Designing a minibinder for Osmerus profilin-1

The target is profilin-1 from Osmerus, a member of the profilin family of small actin-binding proteins. The site covers a stretch of beta sheet and the loops and helices around it, mixing hydrophobic side chains with charged ones.

Target sequence: MSGWDGWLSNLMGDENNGLQEGAIVGHTPGQESVWVASPVGTLGKITVAEIKMLVGKDRSPLFSGALTVGGVKCTTLRDALLSEDVKTLDLKTKVYDGQPDTFGISIAKTPMALIICKGQKDTHGGVLNKRVSELAEKLQKAGY

Starting binder, 63 residues: QSYYEGSFEESGLSPEQQVEYARRPLADLRADRAAGRSDAELREYERYLERALREAQRELARQ

The two are predicted to dock like this:
């Protein structure tokens, strides 16, 4: 059991909070990796290429339809990930075979990590954004 | 008020970038809605994109 399991537990909270999965990933150059993720779902499948695209200074790929997260295509709804003041990114998954629903994904950035959560059906991006922002603040204060 | 209001400005996008970046997701959202895939948040975002695109186009016309 890693200390990251405790941080993931704090992100996910109680079962009735509107989240289906979460992850914490490292984004620093040369050390991109999934540190911890929910055991069921897609966020554990996030790749180095996806992390690099998420944090890249050129933001245009996020709006071109090329963005995937854990292999799932996403629409970018609000991009302030590289903003000094906000540091969050809100996405919505696109439909694919066998999954007619779309789900919000919100991401917050710290100096070392991305805090990521995926909502249950109909959980609004603002709820997800607040959840990742609050954990990101705590993680940054802990040195990450 | 819309949660997404101000999002492009918050991202630091120029009016040119806002026009470029709004078109693809707006087209996708309209196609999904026409196909009966309803989502209140996506409709909220679609309406934001329409406003943002109009405002960016007006700003470009003034330059």
């Amino acid at each position: 059991m890693s200390g990251w399991d405790g941080w993931l537990s704090n992100l996910m909270g109680d079962e009735n909070n509107g989240l289906q999965e979460g992850a914490i990933v490292g984004h620093t150059p040369g050390q991109e990796s999934v540190w911890v993720a929910s055991p069921v779902g897609t966020l554990g499948k996030i790749t180095v290429a996806e992390i690099k695209m998420l944090v890249g200074k050129d933001r245009s790929p996020l709006f071109s339809g090329a963005l995937t997260v854990g292999g799932v295509k996403c629409t970018t709804l609000r991009d302030a990930l590289l903003s000094e003041d906000v540091k969050t990114l809100d996405l919505k998954t696109k439909v694919y075979d066998g999954q007619p629903d779309t789900f919000g994904i919100s991401i917050a950035k710290t100096p070392m990590a991305l805090i990521i959560c995926k909502g249950q059906k109909d959980t609004h991006g603002g709820v997800l954004n607040k959840r990742v922002s609050e954990l990101a603040e705590k993680l940054q204060k802990a040195g990450y | 008020q819309s949660y997404y209001e101000g999002s492009f400005e918050e991202s630091g996008l120029s009016p040119e970038q806002q026009v470029e970046y709004a078109r693809r997701p707006l087209a996708d959202l309209r196609a999904d809605r026409a196909a009966g895939r309803s989502d209140a948040e996506l409709r909220e975002y679609e309406r934001y994109l329409e406003r943002a695109l109009r405002e960016a186009q007006r700003e470009l016309a003034r330059q």

In the starting design, binder Y3, Y4, S7, E10 and Y45 gather around target L77 and R78 on one strand. Binder Y21 rests on a target helix at S60 and F63, while binder D28, D39 and E41 pair with the target lysines K94 and K92. All structures and binding outcomes here are computed predictions, not assay results.

1. Given R24→M and Y45→S, predicted binding drops sharply from the starting design. Binder R24 hydrogen-bonds to the backbone of target S64, and binder Y45 lies against target L77 while bonding to the strand's backbone. Methionine cannot replace the arginine's bond, and serine has no ring to cover a leucine. The variant has no reliable placement, and either loss could be responsible.

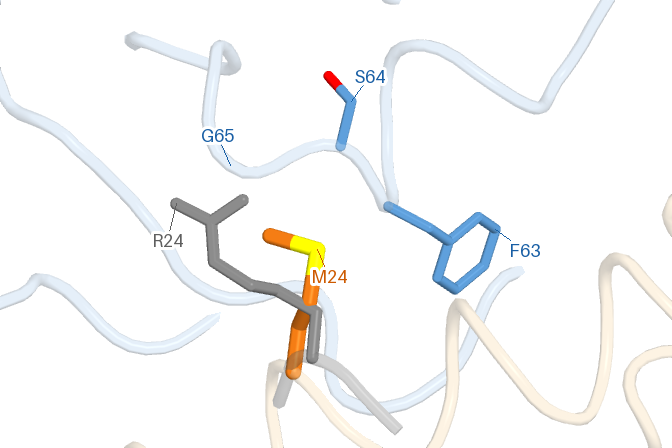
R24→M near target F63, S64 and G65, with the old side chain in gray, the new one in orange and target residues in blue. Only one of the repeated predictions is pictured each time, with dashes for its possible hydrogen bonds; the text goes by what most predictions agree on, which may be fewer bonds.

2. With D28→E and R37→K, the binder is predicted to rank above the starting design. Binder E28 keeps the salt bridge to target K94, while binder K37 gives up the arginine's contact with target V95. Glutamate's extra reach may suit the bridge, though the two effects cannot be separated. Both substitutions carry forward in the best design so far.

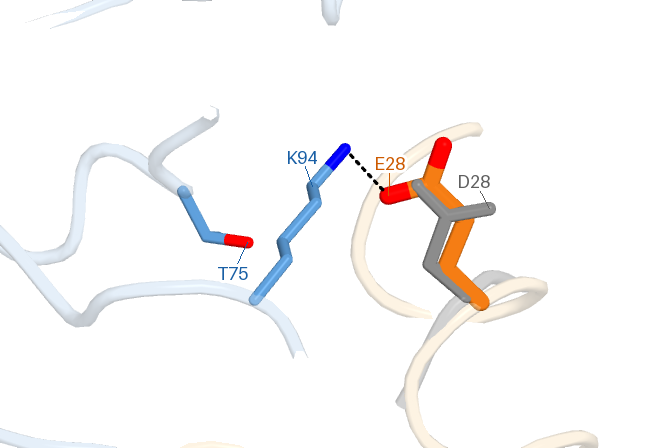
D28→E beside target T75 and K94.

3. The modelled interaction of the S7→W, E28→Y variant loses a great deal of strength against the best design so far. Tryptophan may crowd the spot where the small binder S7 meets target R78, and tyrosine removes the charge paired with target K94. No dependable binding arrangement emerges to check either idea.

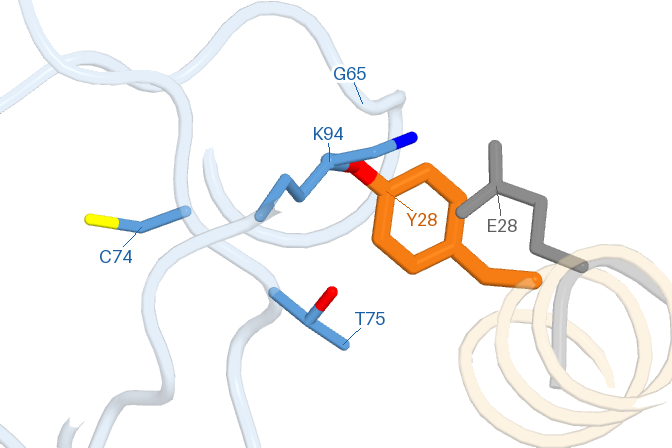
E28→Y among target G65, C74, T75 and K94.

4. Our model suggests that S7→A with E10→S hinders recognition of the target. Binder A7 still touches target R78, but position 10 trades its salt bridge with that arginine for a hydrogen bond to the backbone of target D79. Binder Y4 also loses contact with target R78, so a looser hold on the arginine is a plausible cause.

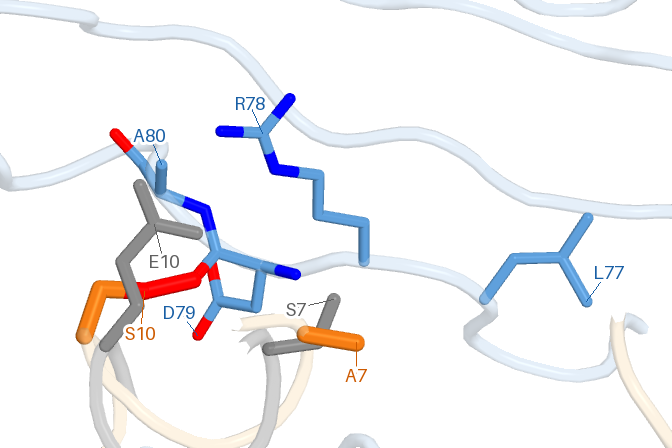
E10→S and S7→A by target L77, R78, D79 and A80, with the old binder overlaid on the new pose.

5. Per the model, Y4→L with E10→A probably impairs recognition severely. Binder L4 reaches target L77 but not R78, and binder A10 only grazes the surface, with no salt bridge. Binder Y3 also loses its contact with target R78 and its hydrogen bonds to target D90 and N129. A new bond from binder S7 to the target L77 backbone apparently cannot compensate.

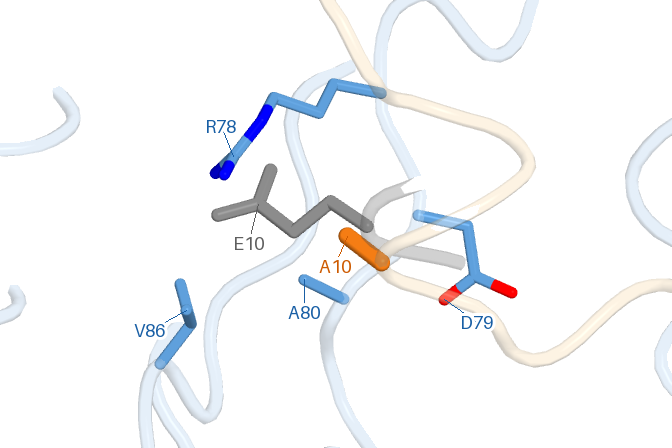
E10→A near target R78, D79, A80 and V86.

6. Given E5→D and Y45→F, predicted binding rises sharply. Binder position 5 makes no lasting target contact in either form. Binder F45 keeps a ring on target L77 but sheds the hydroxyl that bonds to the backbone of target T76 and L77. Those bonds may not repay the cost of taking a hydroxyl out of water, although an indirect effect of binder D5 is also possible. Both substitutions join the best design so far.

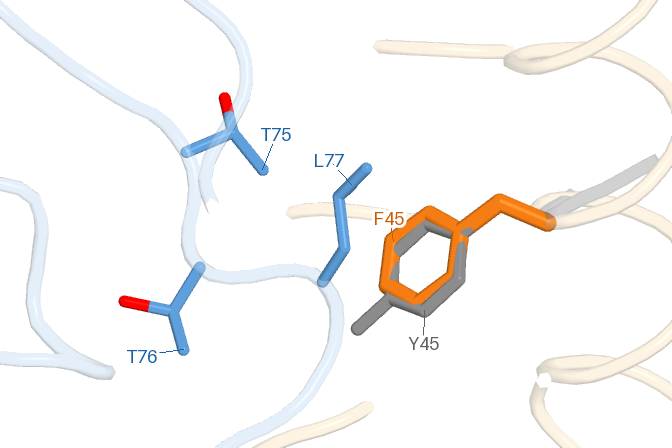
Y45→F against target T75, T76 and L77.

7. With Y4→F and Y21→F, the binder is expected to rank far below the best design so far. Binder F4 loses target R78, and binder Y3 slips off target G125. Binder F21 stays on target S60 and F63 and adds S64, while binder F8 and S11 also gain contact with target F63. Extra contacts do not guarantee a better prediction.

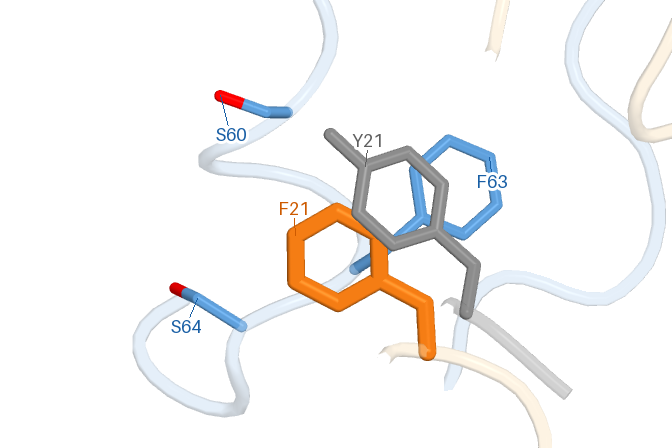
Y21→F beside target S60, F63 and S64.

8. The computed interaction of the S7→A, Y21→F variant is much weaker than that of the best design so far. Binder A7 still meets target R78, and binder F21 still covers target S60 and F63. Each substitution removes a hydroxyl, but the contacts do not explain the drop.

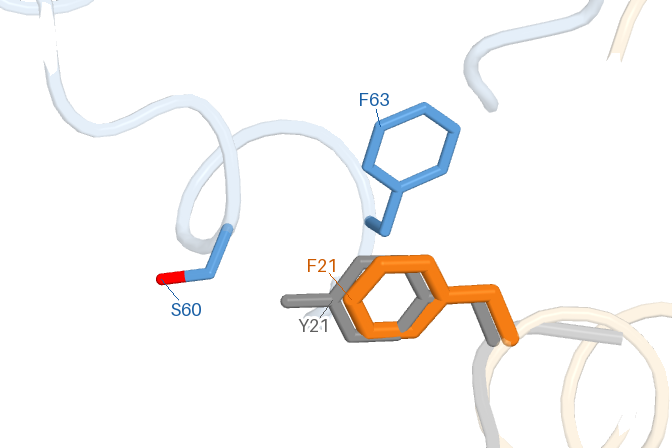
Y21→F against target S60 and F63.

9. Our model suggests that E10→V with L13→S greatly hinders recognition. Binder V10 abandons the salt bridge to target R78 and leans on target F63, which position 13 no longer holds. Binder S7 and S11 lose their contacts too. New salt bridges, from binder E9 to target R78 and binder D32 to target K94, seem a poor exchange for the earlier arrangement.

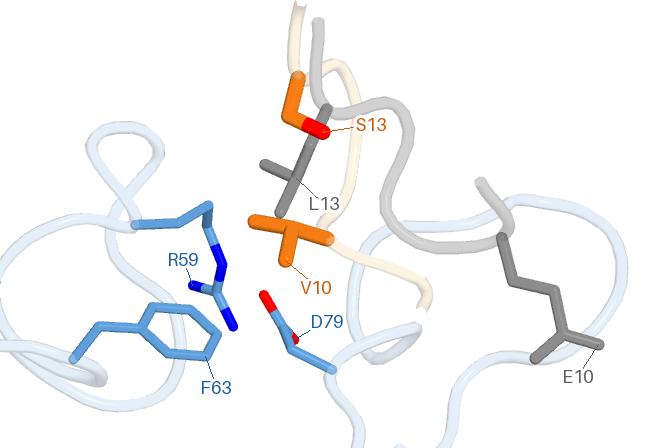
E10→V and L13→S near target R59, F63 and D79, with the old binder overlaid on the new pose.

10. Per the model, Y21→R with E28→A probably does serious harm to recognition. Arginine puts a charge where an aromatic ring meets target F63, and alanine cannot form a salt bridge with target K94. Both are plausible costs, but the variant's position on the target is uncertain.

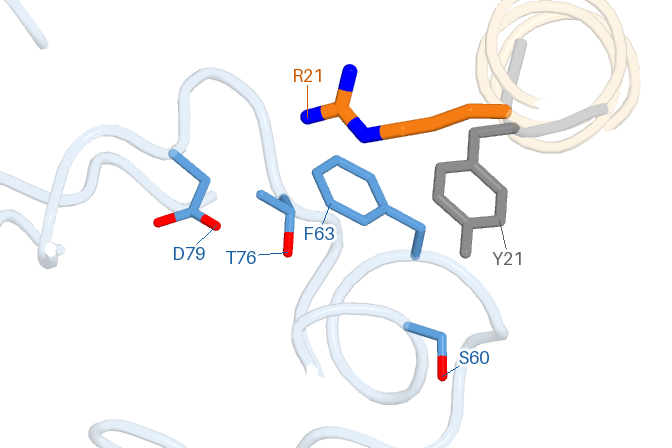
Y21→R near target S60, F63, T76 and D79, with the variant overlaid on the earlier pose.

11. Given S11→G and L42→R, predicted binding drops steeply, and the model finds no convincing complex. Glycine removes the side chain that bonds to the target D79 backbone and may loosen the binder's first helix. Binder L42 lies against target K92, where an arginine could be repelled.

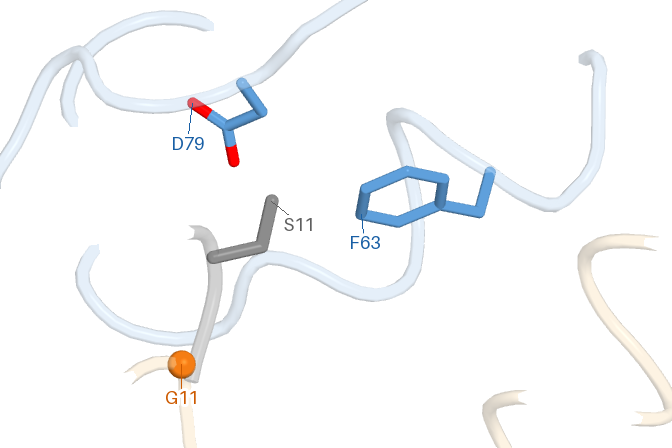
S11→G near target F63 and D79, with the variant overlaid on the earlier pose.

12. With P25→T and F45→M, the binder is predicted to rank far below the best design so far. Binder position 25 only brushes target T75 either way. Binder M45 still touches target L77, but a flexible chain may fit there less well than a flat ring. Contacts also shift elsewhere: binder Y3 and S7 gain hydrogen bonds to the target strand, while binder Y21 loses target S60.

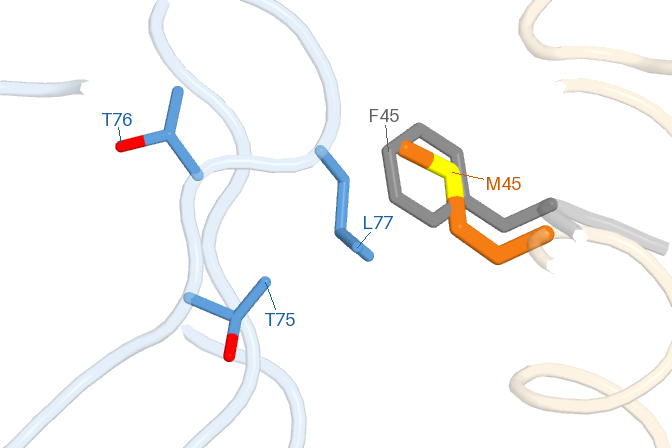
F45→M against target T75, T76 and L77.

13. The modelled interaction of the E41→Q, E44→S variant loses much of its strength, leaving no trustworthy placement. Binder E41 forms a salt bridge with target K92, rests on target H124 and bonds to the target G125 backbone. Binder E44 hydrogen-bonds to the same histidine. Glutamine keeps the shape without the charge, and serine may be too short to reach.

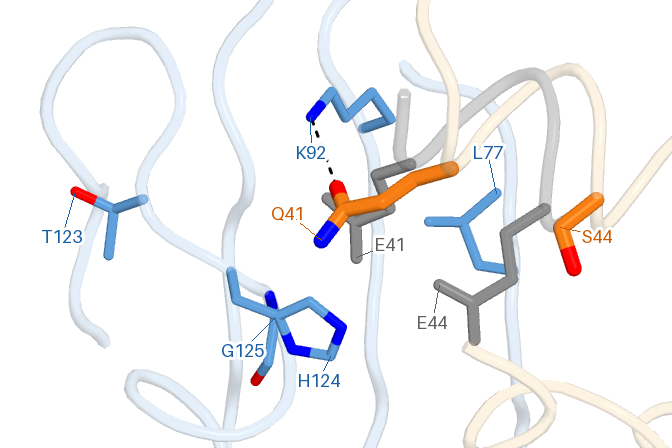
E41→Q and E44→S among target L77, K92, T123, H124 and G125.

14. Our model suggests that R24→F with F45→M strongly hinders recognition. In the best design so far, binder R24 only skims target S64, whereas binder F45 sits on target L77. The new contacts cannot be read with confidence. A second poor result with methionine at position 45 hints that the ring matters, without isolating it.

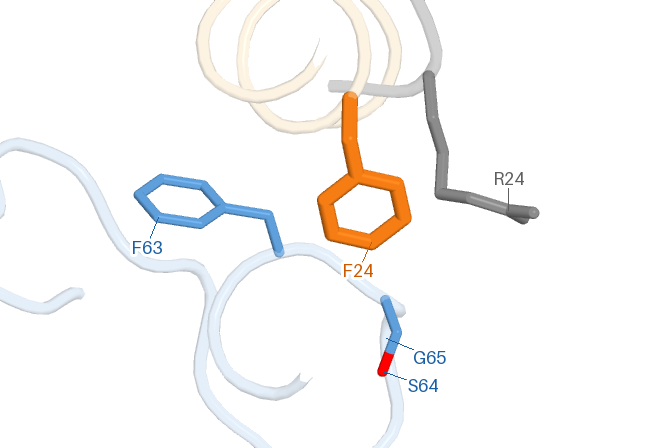
R24→F near target F63, S64 and G65.

15. Per the model, Y4→F with S11→A probably impairs recognition. Binder A11 touches target F63 instead of bonding to the target D79 backbone. As in trial 7, binder F4 loses target R78 and binder Y3 loses target G125, suggesting that the hydroxyl at position 4 helps seat both rings.

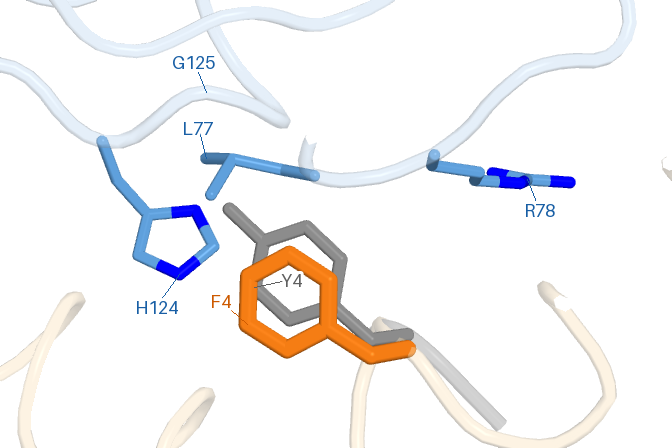
Y4→F near target L77, R78, H124 and G125.

16. Given S11→K and Y21→F, predicted binding falls a long way. Binder K11 lies on target F63 and D79 without the serine's hydrogen bond, and binder F21 keeps only a faint touch on target S60. Binder Y3 loses target G125 and binder S7 loses target R78, so the longer lysine may be nudging the binder out of place.

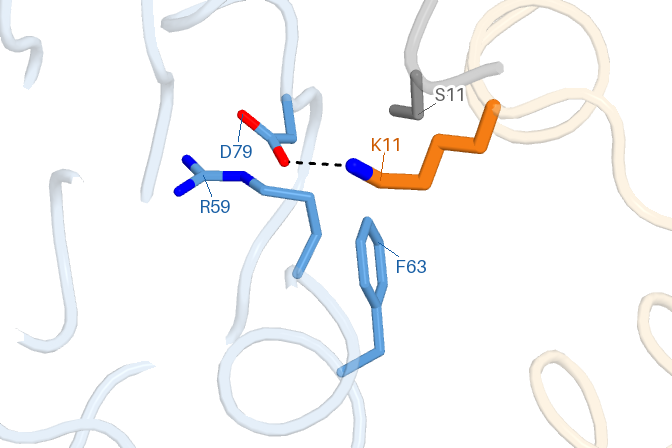
S11→K beside target R59, F63 and D79.

17. With Y21→W and E28→M, the binder is expected to rank far below the best design so far, and its orientation is unresolved. Tryptophan may be too bulky for the surface at target S60 and F63. Methionine has roughly glutamate's length but no charge to offer target K94.

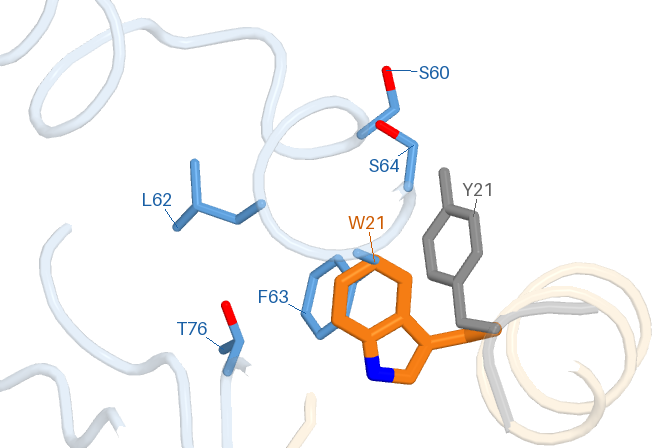
Y21→W near target S60, L62, F63, S64 and T76, with the variant overlaid on the earlier pose.

18. The computed interaction of the E41→S, L42→I variant is far weaker than that of the best design so far. Both original side chains meet target K92. Serine forfeits the salt bridge, and isoleucine, which branches closer to the backbone than leucine, may fit less well. Without a reliable structure, these remain inferences.

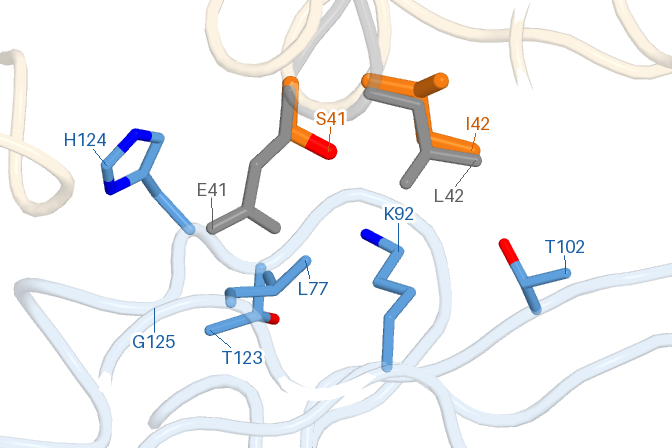
E41→S and L42→I near target K92, T102, H124 and G125, with the variant overlaid on the earlier pose.

The best design overall comes from trial 6 and carries E5→D, D28→E, R37→K and Y45→F. It is predicted to bind far better than the start, with a confidently modelled interface.

Final sequence: QSYYDGSFEESGLSPEQQVEYARRPLAELRADRAAGKSDAELREFERYLERALREAQRELARQ

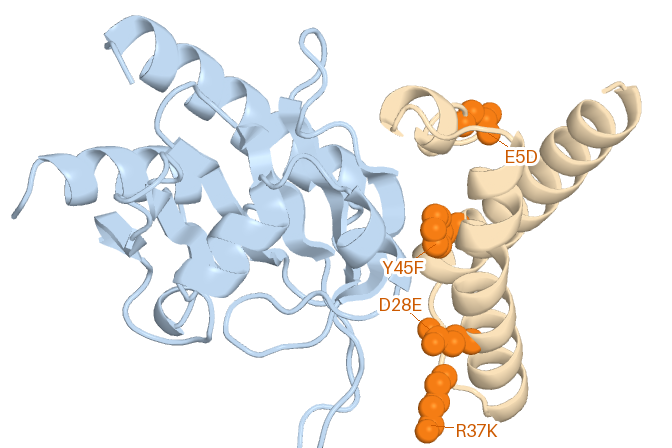
The final complex, with the target in pale blue, the binder in pale orange and side chains that differ from the start as orange spheres.

Because substitutions come in pairs, preferences at single positions are tentative. Around target R78, the predictions favor binder tyrosines at 3 and 4, a small serine at 7 and glutamate at 10, with serine at 11 bonding to the target D79 backbone. On the hydrophobic patches, they favor binder L13 and Y21 against target F63, and binder F45 against target L77. Facing the target's lysines they favor acids: binder E28 for target K94, and binder D39 and E41 for target K92. Binder L42 also rests on that second lysine, while binder E44 bonds to target H124. The case for binder Y3 and D39 rests on contacts alone, since neither is varied.

The predictions argue against neutralizing the interface acids, adding bulk at binder positions 7 and 11, or putting positive charge at 11, 21 or 42. Each tyrosine also needs its own judgment: phenylalanine at 45 is part of the largest predicted gain, while every variant with phenylalanine at 4 or 21 fares worse.